# Substitutions in a nanobody against an EthD domain-containing protein

Target, an EthD domain-containing protein from Alphaproteobacteria: MFKAVCLLKRRPGMSFEEFVEYYETNHRKLGEKWLNGPTRYVRRYLHPVNNPVSGETPELDYDVLTEMWFETREAFDVAMAALSRPEAAQEILEDEVKLFDRSKISLCWIEERESDLR

Starting nanobody, numbered sequentially along the chain: EVQLVESGGGLVQPGGSLRLSCVGSGRGFSNLSVGWYRQAPGQEPEFLARISSAGITDYADSVKGRFTISRDLAKSTVYLQMDYLKPEDTAVYYCNAIMVFLAFNAWGQGTQVTVSS

Here is the predicted structure of the unmutated complex.
């Protein structure tokens, strides 16, 4: 299983609630339309915990972890190539500007180390 | 950031060949999907070919078998080999580099290709 994650912050001037609504009603559908062959496509919205020492709820650097899982690295590479096709790239790149702070977009893959709790 | 410079355009006779180069400056060019487009006067831009960071290629049907895209990572360069050129291939050719999930989209300034006797 190859697991990619985008770390994403809403654009300046957008509330968290507006961000979630736009992502789930618009950008998610573009992902579903163009992303080829994921086994999972998940948006994990982050809700910071109030810091009892400062009394403040911190402003996180990211609002959402968007995970895309693929059976293999090769399946991921094929999906990335498909997103680069003109029609897909145009729609997705244009929508990213409406939603995300472009200076804070990060892409990485996940290495998991799981404890045995049995 | 990444900047793109095309070269290799010029005047060529029908049936001839040209090799276009797109040189990427800056870190991270090897991670980008790079493609070629062309535009003739009064026409819509036409996609020609694209090569992903993993080396996966995609071609428009109109140029399949005549045009070949390749990349040299050591030279930070993507090539478009154009064979059996026809007058209808006359256009300005543009290099484009993208990374979808990073909202990256850059264009070169173009290079003129003219196919005529």
């Amino acid at each position: 299983m190859f697991k990619a994650v985008c770390l994403l912050k809403r654009r300046p001037g957008m509330s968290f609630e507006e961000f979630v609504e736009y992502y789930e009603t618009n950008h998610r559908k573009l992902g579903e339309k163009w992303l080829n062959g994921p086994t999972r496509y998940v948006r994990r919205y982050l809700h910071p915990v109030n810091n009892p020492v400062s009394g403040e709820t911190p402003e996180l650097d990211y609002d959402v972890l968007t995970e895309m899982w693929f059976e293999t690295r090769e399946a991921f590479d094929v999906a990335m190539a498909a997103l680069s096709r003109p029609e897909a790239a145009q729609e997705i790149l244009e929508d990213e500007v409406k939603l995300f702070d472009r200076s804070k977009i990060s892409l990485c893959w996940i290495e998991e180390r799981e404890s045995d709790l049995r | 950031e990444v900047q793109l410079v095309e070269s290799g355009g010029g005047l060529v006779q029908p049936g001839g060949s040209l090799r276009l180069s797109c040189v990427g400056s800056g870190r991270g060019f090897s991670n980008l999907s790079v493609g070629w487009y062309r535009q003739a006067p009064g026409q819509e831009p036409e996609f020609l070919a694209r090569i992903s960071s993993a080396g996966i290629t995609d071609y428009a049907d109109s140029v399949k078998g005549r045009f070949t895209i390749s990349r040299d990572l050591a030279k930070s360069t993507v090539y478009l080999q154009m064979d059996y050129l026809k007058p209808e291939d006359t256009a300005v050719y543009y290099c484009n580099a993208i990374m979808v999930f990073l909202a990256f989209n850059a264009w070169g300034q173009g290079t003129q290709v003219t196919v005529s006797s």

All structures and outcomes here come from computational prediction, and no binding was measured.

## D58F

What does D58F in CDR2 do to the starting design, which serves as the reference? Predicted affinity is about the same. The binder's Asp58 forms a salt bridge with target Arg85, whereas Phe58 lies against Arg85 and Ala81. Added nonpolar contact may offset the lost charge pair. The reference stays.

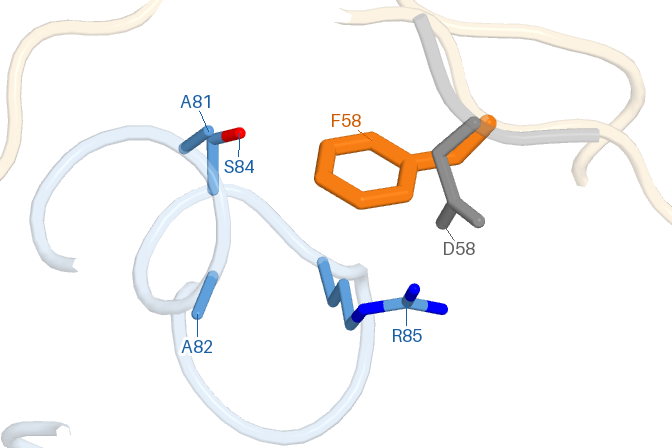
D58F near target Ala81 and Arg85, with the old side chain gray, the new one orange and target residues blue. Dashes in these pictures mark polar contacts in a single prediction; the text follows the consensus of the predictions, so the two can differ.

## S33D + I98L

How does a candidate with S33D in CDR1 and I98L in CDR3 compare? It scores level with the reference and is not kept. The binder's Asp33 retains serine's hydrogen bond to target Ser84 and fits more snugly against it. Leu98 still touches Ser84 but loses the target's Leu93, while binder Val100 and Ala103 lose target Leu83 and Glu96, respectively.

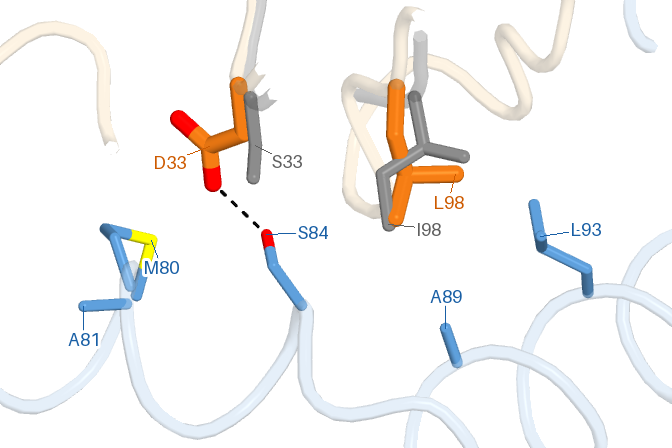
S33D + I98L near target Ser84 and Leu93.

## V100P

What happens with V100P in CDR3? The candidate is predicted to bind far more weakly and is dropped. The binder's Val100 rests on target Leu83, Ala89 and Ile92, while proline shifts to Met80, Leu83 and Ser84. Binder residues 98 and 105 also lose target Leu93, suggesting that proline's constrained backbone reshapes the loop.

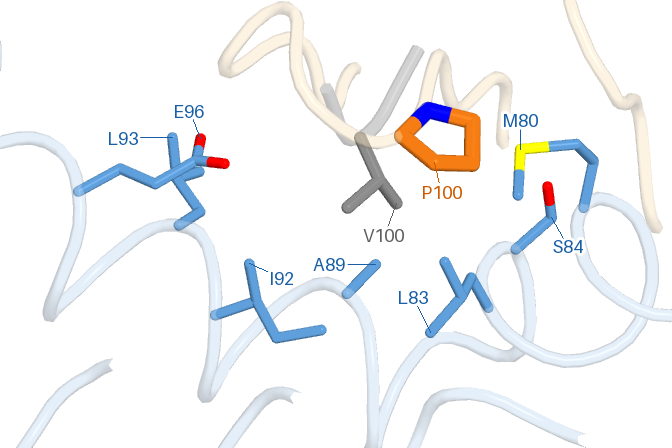
V100P with target Met80, Leu83, Ala89 and Ile92.

## A54T + L102T

Do A54T in CDR2 and L102T in CDR3 change the prediction? Yes, predicted affinity is much lower, and the reference stays. The binder's Thr54 touches target Asp77 as alanine does. Leu102 spans the target's Ile105, Ser106 and Leu107, but Thr102 reaches only Ile105. A shorter, more polar side chain on this greasy stretch is a plausible cause, though neither substitution is tested alone.

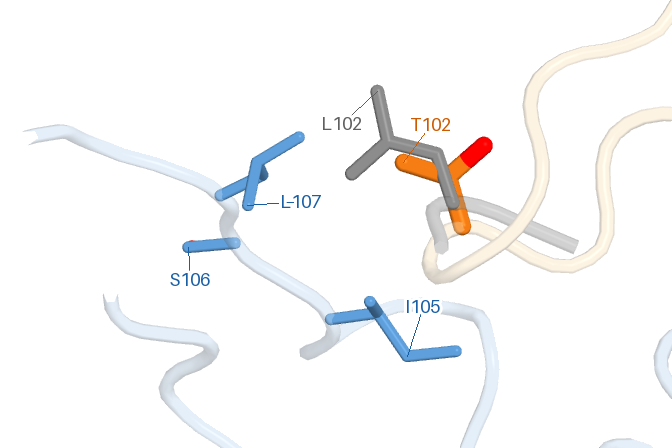
L102T beside target Ile105, Ser106 and Leu107.

## S53Y

How does S53Y in CDR2 fare? It is predicted to bind more tightly and becomes the reference. The binder's Ser53 makes no lasting contact, whereas Tyr53 hydrogen-bonds to target Asp77 and leans against Asp77 and Met80. Tyrosine's reach, ring and hydroxyl appear to suit a helix face where an acidic residue neighbors a nonpolar one.

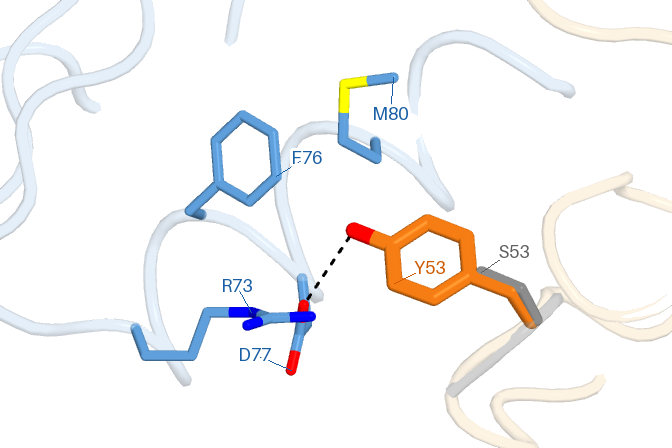
S53Y near target Asp77 and Met80.

## D58F with Tyr53 present

Does D58F behave differently on this reference? No, predicted affinity is again essentially unchanged, and it is not kept. The binder's Phe58 gives up the salt bridge but touches target Arg85 and Ala81, while binder Ile56 slips off target Asp77.

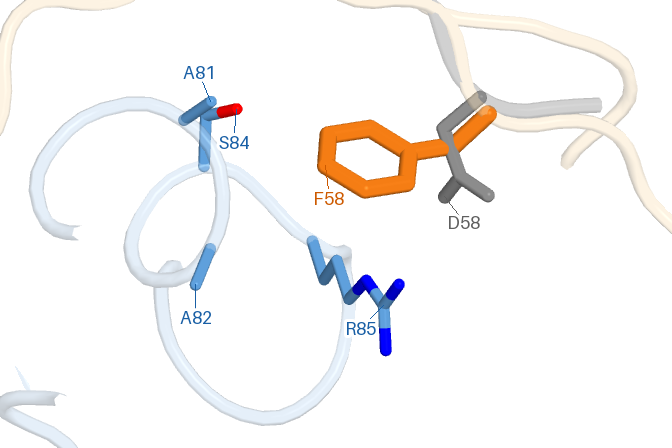
D58F beside target Ala81 and Arg85.

## I56R

What is the effect of I56R in CDR2? The candidate scores below the reference and is set aside. The binder's Ile56 covers target Asp77, Val78 and Ala81, but Arg56 touches only Ala81 and forms no salt bridge with Asp77. A compact hydrophobic side chain seems to fit this helix surface better than a long, charged one.

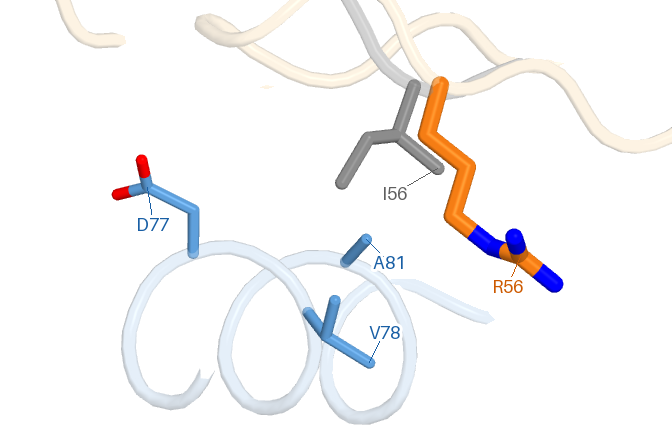
I56R with target Asp77, Val78 and Ala81.

## S33D + I98L with Tyr53 present

What do S33D and I98L bring alongside Tyr53? Predicted binding is about the same, so the reference stays. The binder's Asp33 again hydrogen-bonds to target Ser84, and this time Leu98 holds both Ser84 and Leu93. Binder Phe101 gains target Leu107 but loses a backbone hydrogen bond to Glu96, and binder Val100 loses target Leu83 and Leu93.

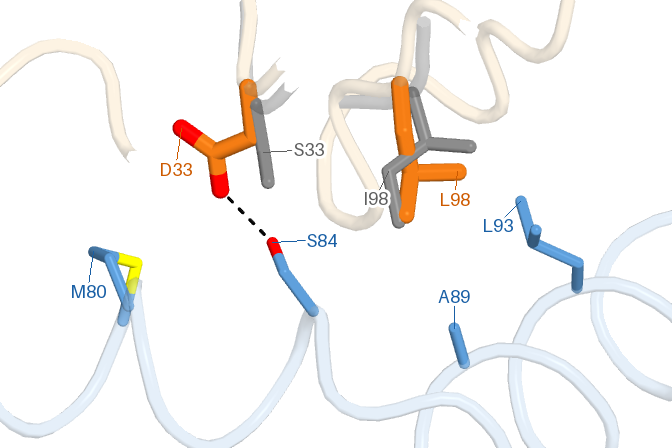
S33D + I98L beside target Ser84 and Leu93.

## D58F + F101L

What follows when D58F is paired with F101L in CDR3? Predicted affinity is higher, and both substitutions enter the reference. The binder's Phe58 makes its familiar trade at target Arg85. Leu101 keeps phenylalanine's contacts with the target's Cys6, Met68, Met80 and Leu83, exchanges Leu35 for Leu107, and loses the backbone hydrogen bond to Glu96.

Because D58F alone is neutral on the same reference, the gain probably comes from F101L or from the pairing. Leucine, smaller and more flexible, may settle better into this hydrophobic pocket.

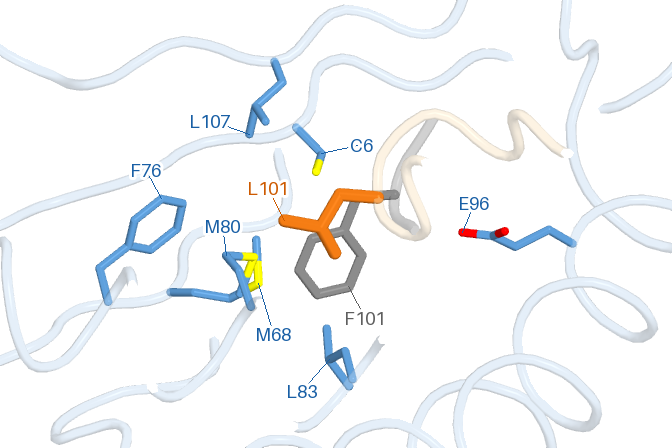
F101L among target Cys6, Met68, Met80, Leu83 and Leu107.

## L101Y + A103K

How do L101Y and A103K in CDR3 compare with the reference? They score far below it and are discarded. In the reference, binder Leu101 occupies the pocket and Ala103 sits against target Glu96 and Arg102. The candidate has no reliably predicted placement, so its contacts cannot explain the result. Tyrosine's hydroxyl may suit the pocket poorly, or lysine may be crowded or repelled near Arg102.

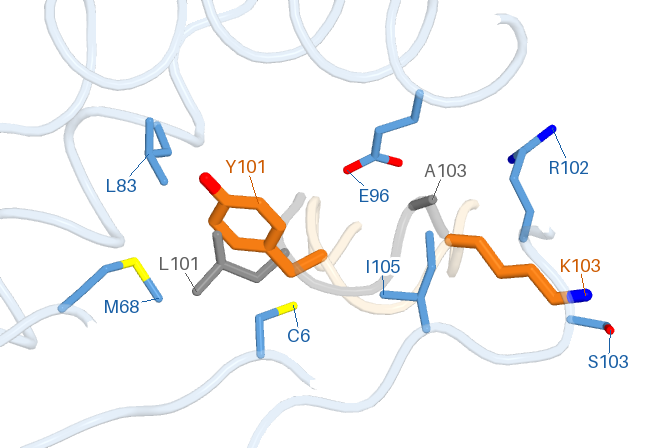
L101Y + A103K with target Cys6, Met68, Glu96 and Arg102.

## F58I

What does F58I do? It leaves predicted affinity about where it is, and Phe58 stays. The binder's Ile58 keeps target Arg85 but no longer reaches Ala81, suggesting that the Ala81 contact contributes little from this position.

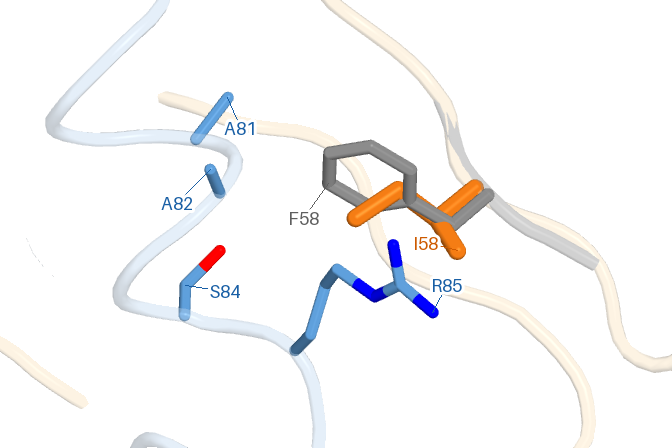
F58I near target Ala81 and Arg85.

## L102F + A103Y + F104N

What comes of L102F, A103Y and F104N together in CDR3? The candidate is predicted to bind much more weakly and is not kept. The binder's Phe102 gains a backbone hydrogen bond to target Arg102 and retains Ile105, but loses Ser106 and Leu107. Tyr103 leaves the target's Glu96 and Arg102 for Ala89 and Leu93, and Asn104 lacks phenylalanine's faint touch on Leu93.

Binder Val100 also loses target Ala89 and Ile92, and binder Leu101 loses target Cys6. The larger rings may displace the loop, but no single substitution can be blamed.

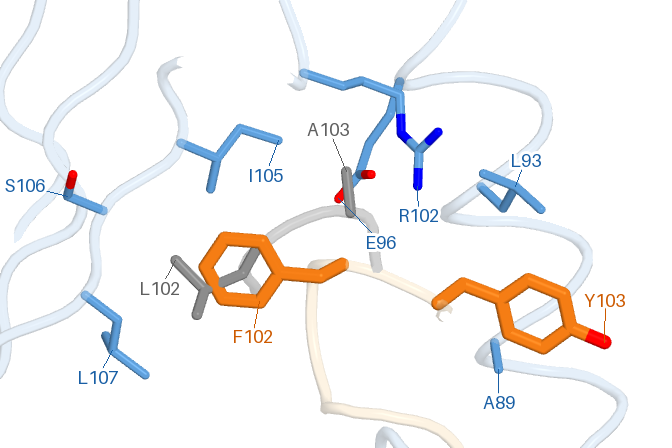
L102F + A103Y with target Ala89, Leu93, Arg102 and Ile105.

## L101G + L102K

What is predicted for L101G with L102K? Predicted affinity is far lower, and the reference stays. The binder's leucines fill the pocket and cover target Ile105 to Leu107, whereas the candidate cannot be positioned with confidence. Glycine would presumably leave the pocket empty, and lysine would bring charge to a largely nonpolar surface.

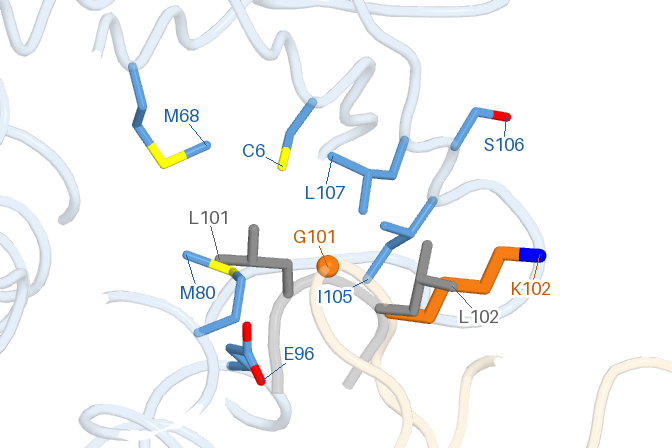
L101G + L102K laid onto the reference's pose, near target Cys6, Met68, Ile105 and Leu107.

## R50E + F58L + I98P

How does the combination of R50E, F58L and I98P fare? It scores far below the reference and is dropped, with no trustworthy model of the complex. In the reference, binder Arg50 in CDR2 hydrogen-bonds to the backbone of target Ser84, Phe58 meets Ala81 and Arg85, and Ile98 meets Ser84 and Leu93. Glutamate cannot donate arginine's hydrogen bond, and proline may distort CDR3, but their effects cannot be separated.

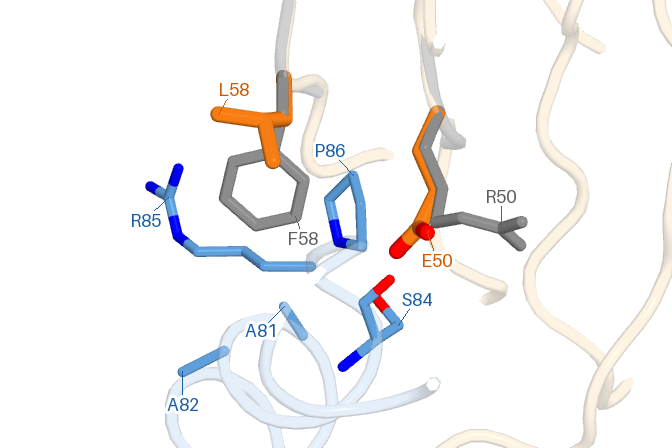
R50E and F58L laid onto the reference's pose, near target Ala81, Ser84 and Arg85.

## F58Y

Does F58Y alter predicted binding? Hardly at all, so Phe58 remains. The binder's Tyr58 keeps target Ala81 and Arg85 and adds a hydrogen bond to the backbone of Ala82. That bond may only replace one with water.

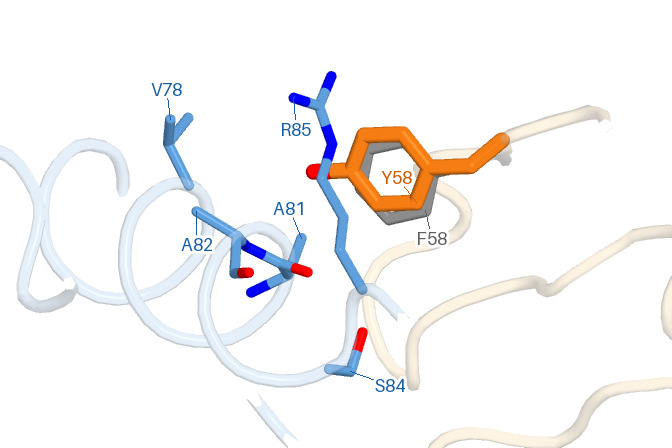
F58Y with target Ala81, Ala82 and Arg85.

## Y53F + M99N + V100E

What results from Y53F, M99N and V100E? Predicted affinity is much lower, and none is carried forward. The binder's Phe53 keeps target Met80 but loses Asp77, including the hydrogen bond. Asn99, like methionine, only grazes target Leu107. Glu100 retains valine's neighbors, the target's Leu83, Ala89 and Ile92, but places a charge among them. Both the missing hydroxyl and the poorly solvated charge could contribute.

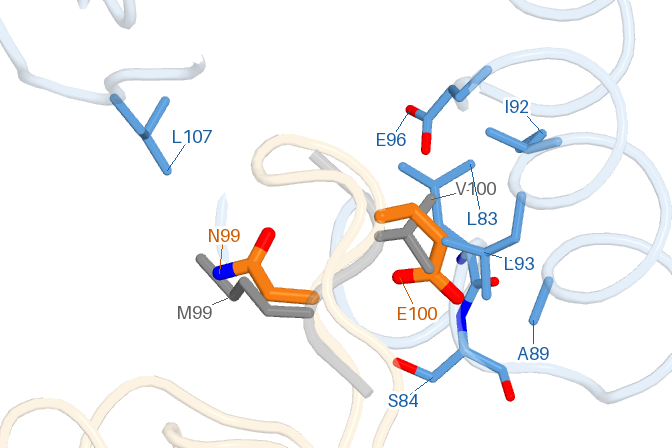
M99N and V100E near target Leu83, Ala89, Ile92 and Leu107.

## S33D + I98L + A103S

What happens when A103S accompanies S33D and I98L? The candidate is predicted to bind more tightly and becomes the reference. The binder's Ser103 hydrogen-bonds to target Glu96 and still touches Arg102, though without alanine's backbone hydrogen bond to it. Asp33 contacts target Ser84 without a hydrogen bond, Leu98 keeps Ser84 but loses Leu93, and Phe58 shifts from Ala81 to Ser84.

S33D + I98L is neutral on earlier references, which points toward Ser103, although A103S is never tested alone.

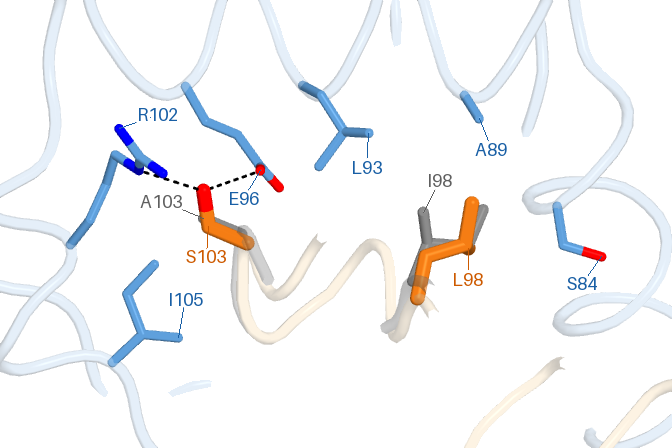
I98L and A103S with target Ser84, Leu93, Glu96 and Arg102.

## The resulting design

The best design carries S33D + S53Y + D58F + I98L + F101L + A103S. It is predicted to bind far more tightly than the start, with a confidently modelled interface.

Its sequence: EVQLVESGGGLVQPGGSLRLSCVGSGRGFSNLDVGWYRQAPGQEPEFLARISYAGITFYADSVKGRFTISRDLAKSTVYLQMDYLKPEDTAVYYCNALMVLLSFNAWGQGTQVTVSS

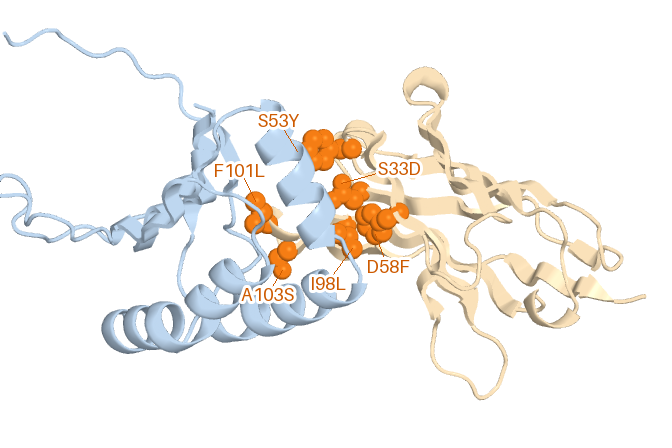
The final complex, with the target pale blue, the binder pale orange and side chains that differ from the start as orange spheres.

## What this target wants from a binder

The predictions favor a hydrophobic CDR3 tip: Val100 against target Leu83, Ala89 and Ile92; Leu101 in the pocket of Cys6, Met68, Met80, Leu83 and Leu107; and Leu102 along Ile105 to Leu107. Binder position 103 appears to suit a small residue, with serine able to bond to target Glu96.

In CDR2, they favor Tyr53 against target Asp77 and Met80 and a compact hydrophobic residue at 56, while Arg50 keeps its bond to the target's Ser84 backbone. Binder position 58 tolerates aspartate, phenylalanine, isoleucine and tyrosine.

The predictions disfavor proline at binder position 100 and arginine at 56. Charged or polar residues at 100 to 102, glycine at 101, bulky residues at 103, and Glu50 with Pro98 also look risky, though that evidence comes only from combined substitutions.